Student: The target is a type II toxin-antitoxin system HicA family toxin: MSPALSSLKPMEVIGVLQKLGFIEMRQSGSHKIFRHSENKRIIPVPIHGHRDIKKGTLHSIIKQSGVTRDEFIALLKR

The starting nanobody, numbered sequentially, is: EVQLVESGGGVVQPGGSLRLSCAASGFNSKWPFWYWYRQAAGIERELIAAIYGIGRTVYVDSVKGRFTISRDNSENTMYLQMNSLRAEDTGLYYCATKMVNPNGEFKMYWGQGTLVTVSS

Here is the predicted structure of the unmutated complex.
Amino acid sequence: MSPALSSLKPMEVIGVLQKLGFIEMRQSGSHKIFRHSENKRIIPVPIHGHRDIKKGTLHSIIKQSGVTRDEFIALLKR
Amino acid sequence: EVQLVESGGGVVQPGGSLRLSCAASGFNSKWPFWYWYRQAAGIERELIAAIYGIGRTVYVDSVKGRFTISRDNSENTMYLQMNSLRAEDTGLYYCATKMVNPNGEFKMYWGQGTLVTVSS
Repeated sequence: MSPALSSLKPMEVIGVLQKLGFIEMRQSGSHKIFRHSENKRIIPVPIHGHRDIKKGTLHSIIKQSGVTRDEFIALLKR
Repeated sequence: EVQLVESGGGVVQPGGSLRLSCAASGFNSKWPFWYWYRQAAGIERELIAAIYGIGRTVYVDSVKGRFTISRDNSENTMYLQMNSLRAEDTGLYYCATKMVNPNGEFKMYWGQGTLVTVSS
């Protein structure tokens, strides 16, 4: 049950991060900076209009979030 | 030293209920990611339920609607309420949590498991 992460927009990624407990702290240039409310992990999310997040950047965000790819995908649906 | 201790396993008839507990000790962390896994004989350990952030829960389809994960932050304890149990739910149930270590990497901590047997 691991559908491919072909492309995601910044708001979709942000939605998953918020479900995991990350909150937006500030925007720094072309990035929104998120911090997990409990474990304090910091994740910068690039915001370039409505463009999809690049594949390599998405993989890095998922790794920094602390969940597996499958967990991340499961949270995209709800 | 982080330790997770499961309890609440036992023998129950089909359709019955059990409540598993997972007590954490040896660390002072708020709101880690919490998981229940199970392992049936001859099958690899599978994730069945998770609770993230401010109580967001995820379940695999085979347990959705029958199992409920919850936690009590004041006692560092997580629970799995199991209702409408079936023979295929038999297995060793593990709790797990994931924490950020000082190196900034996530580390998974596991309990020893508690056995659930559903038999008529």

All structures and effects on binding here are computed rather than measured.

The first trial is Arg56Phe. This CDR2 arginine touches target Lys19, a like charge, and hydrogen-bonds to the backbone of target Arg78. Does the mutant bind worse?

Tutor: No, predicted binding is about the same, so the starting sequence remains the working design. Phenylalanine lies against target Lys19, Leu75 and Arg78. Relief from repulsion may offset the lost hydrogen bond.

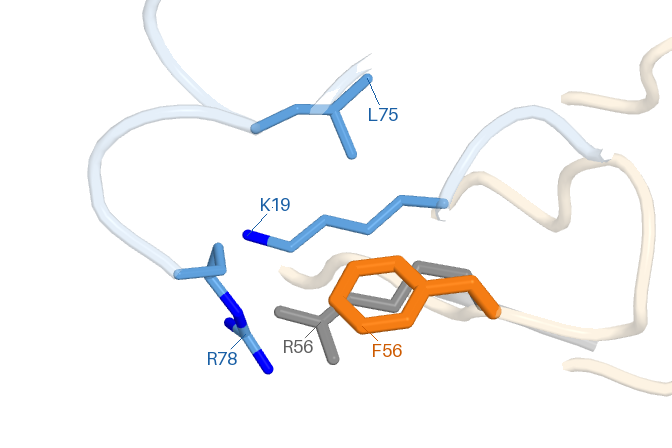
Arg56Phe, with the old side chain gray, the new one orange, and target Lys19, Leu75 and Arg78 blue. In every panel, a dashed line is a polar contact in that particular model; only those that persist from model to model count as bonds in the text.

Student: Tyr52 in CDR2 touches target Leu20, Val67 and Leu75 and hydrogen-bonds to Glu71. Is Tyr52Arg expected to increase affinity?

Tutor: No, a large decrease is expected, and no reliable pose emerges. Arginine could pair with glutamate, but probably suits the surrounding hydrophobic residues poorly.

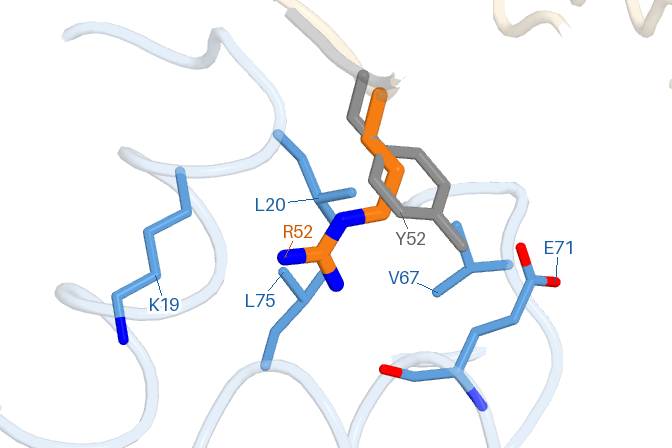
Tyr52Arg overlaid on the earlier pose, with target Leu20, Glu71 and Leu75.

Student: Lys98 in CDR3 hydrogen-bonds to the target's Gly66 backbone and forms a salt bridge with its Glu71. Does Lys98Ser lose or gain affinity?

Tutor: It loses a great deal of predicted affinity and cannot be placed confidently. Serine is probably too short to reach either partner.

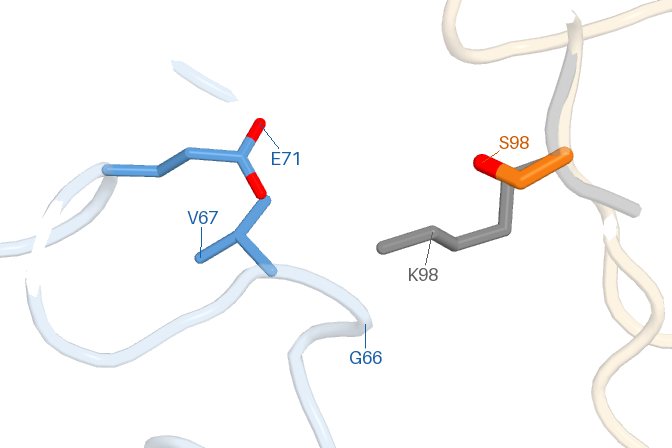
Lys98Ser overlaid on the earlier pose, with target Gly66, Val67 and Glu71.

Student: Tyr35 in CDR1 touches and hydrogen-bonds to target Glu71. Is the binder worse after Tyr35Phe?

Tutor: Yes, it is predicted to bind far worse, with no dependable pose. Only the hydroxyl is removed, which suggests that its hydrogen bond matters.

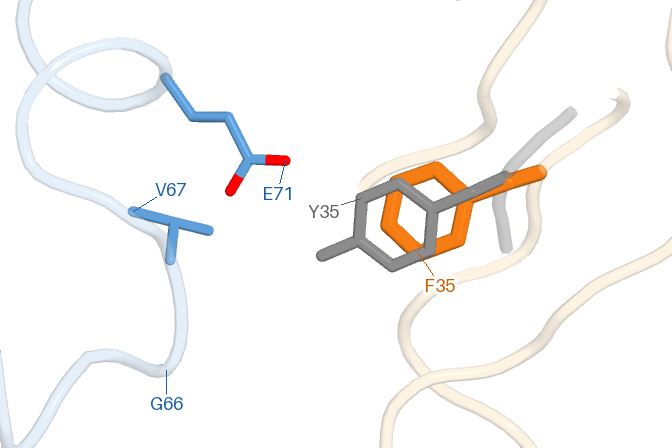
Tyr35Phe beside target Gly66, Val67 and Glu71.

Student: Is Tyr52Asn, replacing the ring that meets target Leu20 and Leu75, expected to raise affinity?

Tutor: No, a large drop is expected, and the pose is uncertain. Asparagine can hydrogen-bond, but probably cannot cover those leucines or reach target Glu71.

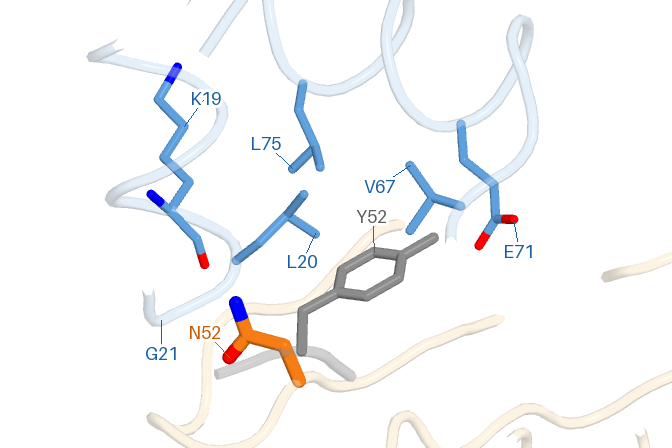
Tyr52Asn overlaid on the earlier pose, with target Leu20, Glu71 and Leu75.

Student: Tyr35His changes the other tyrosine bonded to target Glu71. Is affinity lost or gained?

Tutor: The prediction is a loss, with no trustworthy contacts to inspect. Histidine can donate a hydrogen bond, but its shorter reach may misplace the donor.

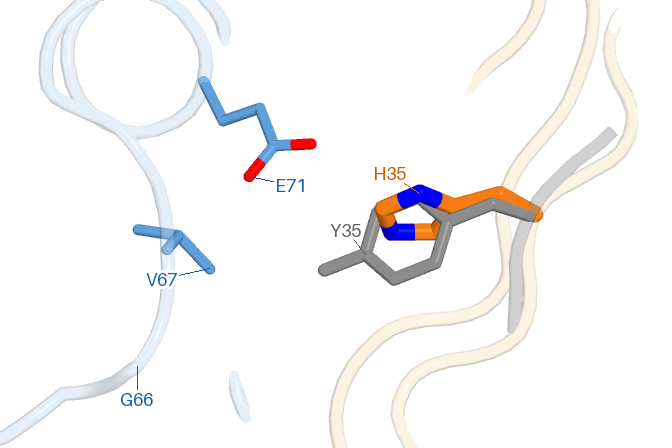
Tyr35His near target Gly66, Val67 and Glu71.

Student: Does binding worsen with Tyr52Leu, where tyrosine meets the target's hydrophobic patch and Glu71?

Tutor: Yes, computed binding is far worse, and the placement is unreliable. Leucine lacks both ring and hydroxyl, so hydrophobicity alone seems insufficient.

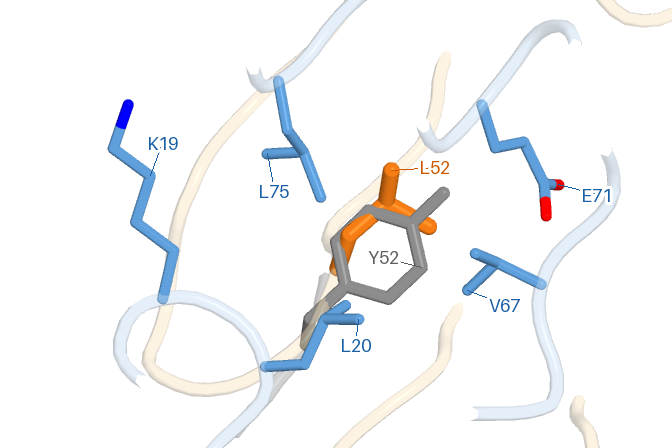
Tyr52Leu among target Leu20, Val67, Glu71 and Leu75.

Student: Phe33 in CDR1 rests on target Gly66 and Val67. Is Phe33Tyr expected to increase affinity?

Tutor: Yes, an increase is expected, and the mutation enters the working design. The ring keeps both contacts and adds target Leu20, while the hydroxyl bonds to the target's Ser65 backbone. Adding a polar anchor without sacrificing packing probably explains the gain.

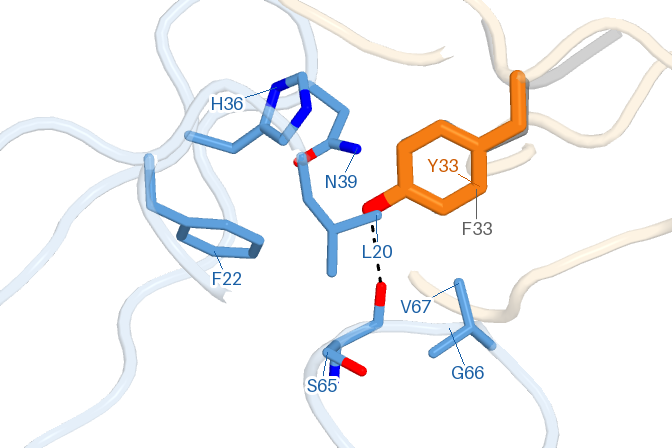
Phe33Tyr with target Leu20, Ser65, Gly66 and Val67.

Student: One trial combines Tyr52Phe and Val100Tyr. The old tyrosine touches target Leu20 and Leu75 and bonds to Glu71, while the CDR3 valine touches target Asn39. Does the pair lose or gain affinity?

Tutor: It loses heavily in the prediction and has no credible pose. Removing the hydroxyl at binder position 52 is a plausible cause, but the two mutations' effects cannot be separated.

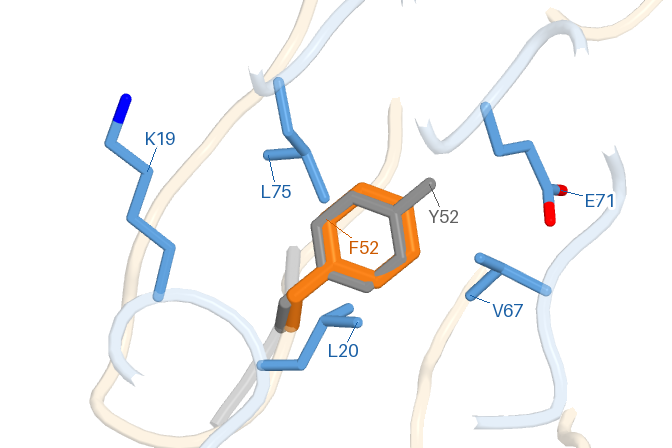
Tyr52Phe near target Leu20, Glu71 and Leu75.

Student: Is the binder worse after Val100Leu alone, at that contact with target Asn39?

Tutor: No, modelled binding is about the same, so valine stays. Leucine touches target Asn39 and Arg41, but binder Phe106 loses its contact with that arginine, perhaps an even trade.

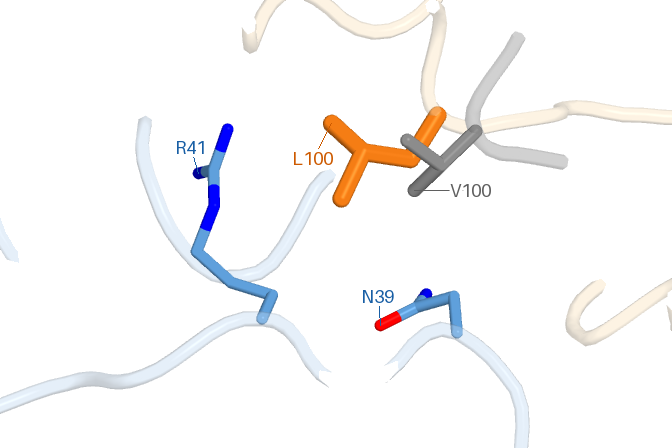
Val100Leu beside target Asn39 and Arg41.

Student: Binder Tyr33 now touches target Leu20, Gly66 and Val67 and bonds to the Ser65 backbone. Should Tyr33Thr increase affinity?

Tutor: No, a large decrease is expected, with no settled pose. Threonine has a hydroxyl too, but is probably too short to deliver it or replace the ring's packing.

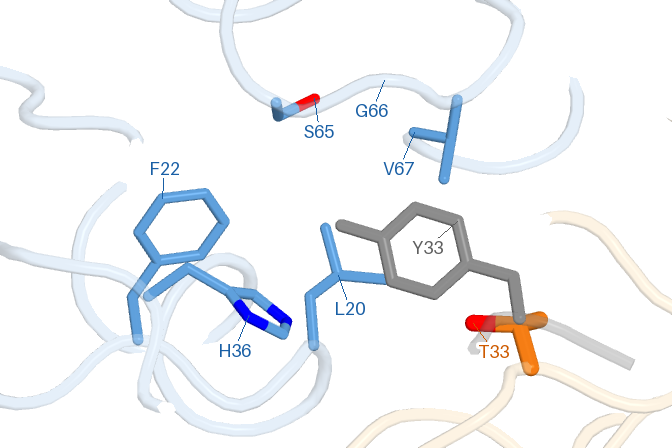
Tyr33Thr with target Leu20, Ser65, Gly66 and Val67.

Student: Val58 in CDR2 touches Leu75 on a target helix. Does Val58Leu lose or gain affinity?

Tutor: It gains predicted affinity and joins the working design. Leucine meets target Ala74 instead. Binder Pro32 and Tyr33 gain packing against target Asn39 and Ser65, respectively, while binder Lys98 loses its salt bridge. The longer side chain may seat the whole interface a little differently.

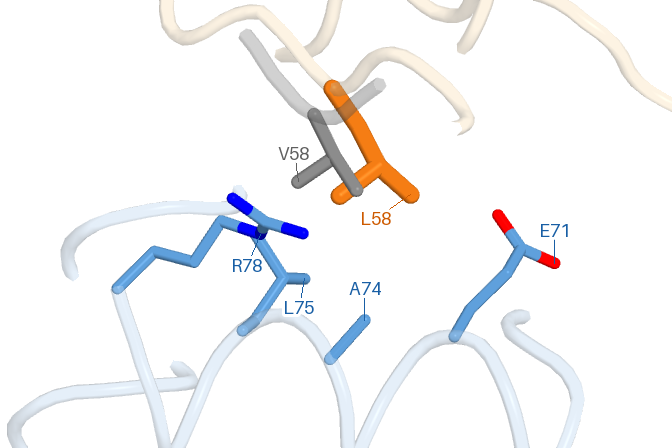
Val58Leu alongside target Glu71, Ala74, Leu75 and Arg78.

Student: Next come Pro32Gly and Tyr52His together. The CDR1 proline touches target Asn39, and the tyrosine still contacts target Leu20, Leu75 and Glu71. Is binding worse?

Tutor: Yes, it is predicted to be far worse. Glycine makes no lasting contact. Histidine keeps target Leu20 and the Glu71 hydrogen bond but misses Leu75, and binder Arg71 loses a salt bridge to target Glu38. A looser loop, a smaller ring or both could be responsible.

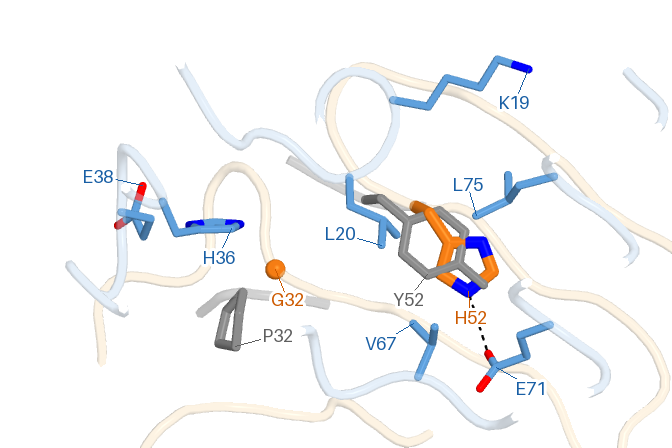
Tyr52His and Pro32Gly with target Leu20, Glu38, Glu71 and Leu75.

Student: Binder Arg56 still lies against the positively charged target Lys19. Is Arg56Ser expected to improve affinity?

Tutor: No, little change is expected, so arginine stays. Serine touches that lysine and bonds to its backbone. Binder Trp31 gains a contact while Pro32 and Tyr33 lose their recent ones, so the changes may cancel.

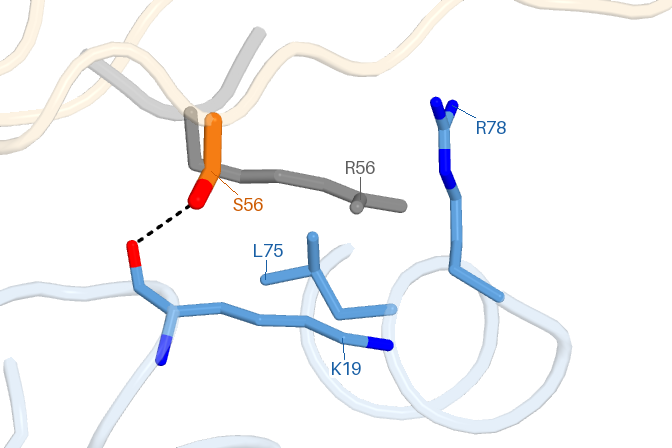
Arg56Ser near target Lys19, Leu75 and Arg78.

Student: What about Ser29Leu with Arg56Phe? The CDR1 serine has no stable target contact, and the arginine meets target Lys19. Is affinity lost or gained?

Tutor: A gain is predicted, and both mutations enter the working design. The leucine makes no consistent contact either, while phenylalanine lies against target Lys19, Leu75 and Arg78. Packing without charge repulsion may help, but Arg56Phe alone made little difference on the starting design. The contacts do not reveal whether Ser29Leu or the intervening mutations account for that contrast.

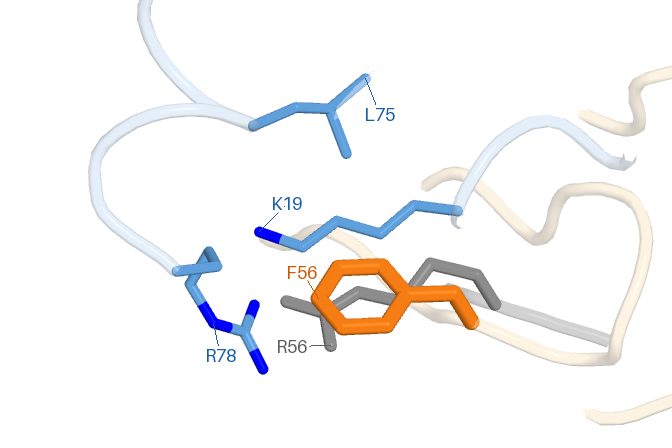
Arg56Phe beside target Lys19, Leu75 and Arg78.

Student: Is the binder worse after Tyr52Trp, replacing the tyrosine that touches target Leu20 and Leu75 and bonds to Glu71?

Tutor: Yes, computed binding is far worse. Tryptophan touches all three residues but loses the hydrogen bond, suggesting that a larger ring cannot replace a well-placed hydroxyl.

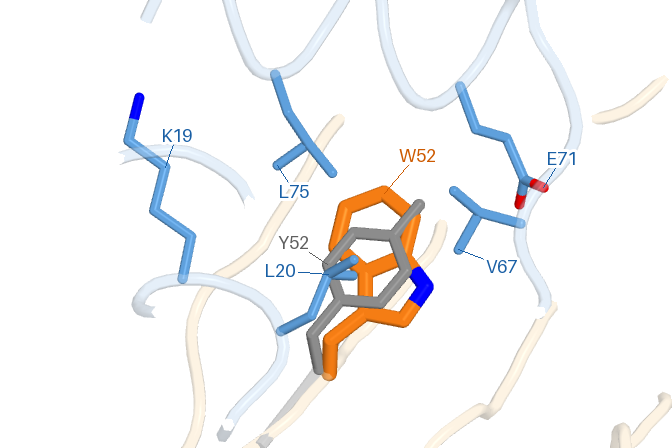
Tyr52Trp among target Leu20, Glu71 and Leu75.

Student: Which design is best overall?

Tutor: The one carrying Ser29Leu, Phe33Tyr, Arg56Phe and Val58Leu. It is predicted to bind far better than the start, with moderate confidence in its modelled interface. Its sequence is: EVQLVESGGGVVQPGGSLRLSCAASGFNLKWPYWYWYRQAAGIERELIAAIYGIGFTLYVDSVKGRFTISRDNSENTMYLQMNSLRAEDTGLYYCATKMVNPNGEFKMYWGQGTLVTVSS

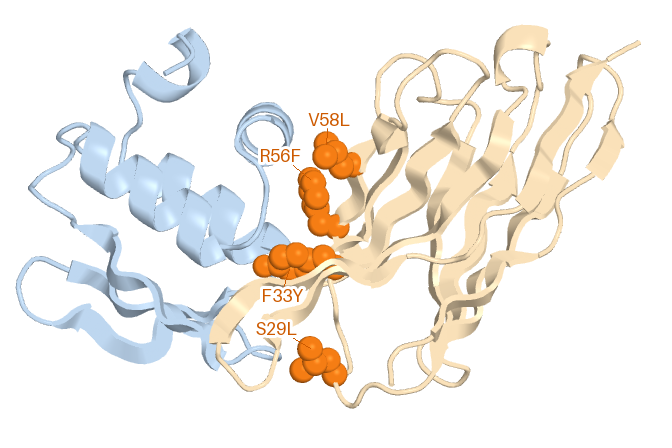
The final complex, with the target pale blue, the binder pale orange and the mutated side chains as orange spheres.

Student: What does this target want from a binder?

Tutor: The predictions favor tyrosines at binder positions 33, 35 and 52, each combining packing with a hydrogen bond. Tyr33 covers target Leu20, Gly66 and Val67 and reaches the Ser65 backbone, while the other two bond to target Glu71. They also favor binder Lys98, whose bond to the target's Gly66 backbone outlasts its salt bridge.

Around that core, leucine is favored at binder position 58, beside target Ala74. Binder position 56 tolerates varied side chains, with phenylalanine favored in the design that also carries Leu29, and position 100 accepts valine or leucine. The predictions argue against shortening binder residues 33 or 98, removing the hydroxyl at 35, or replacing Tyr52, since every variant without that tyrosine fares far worse.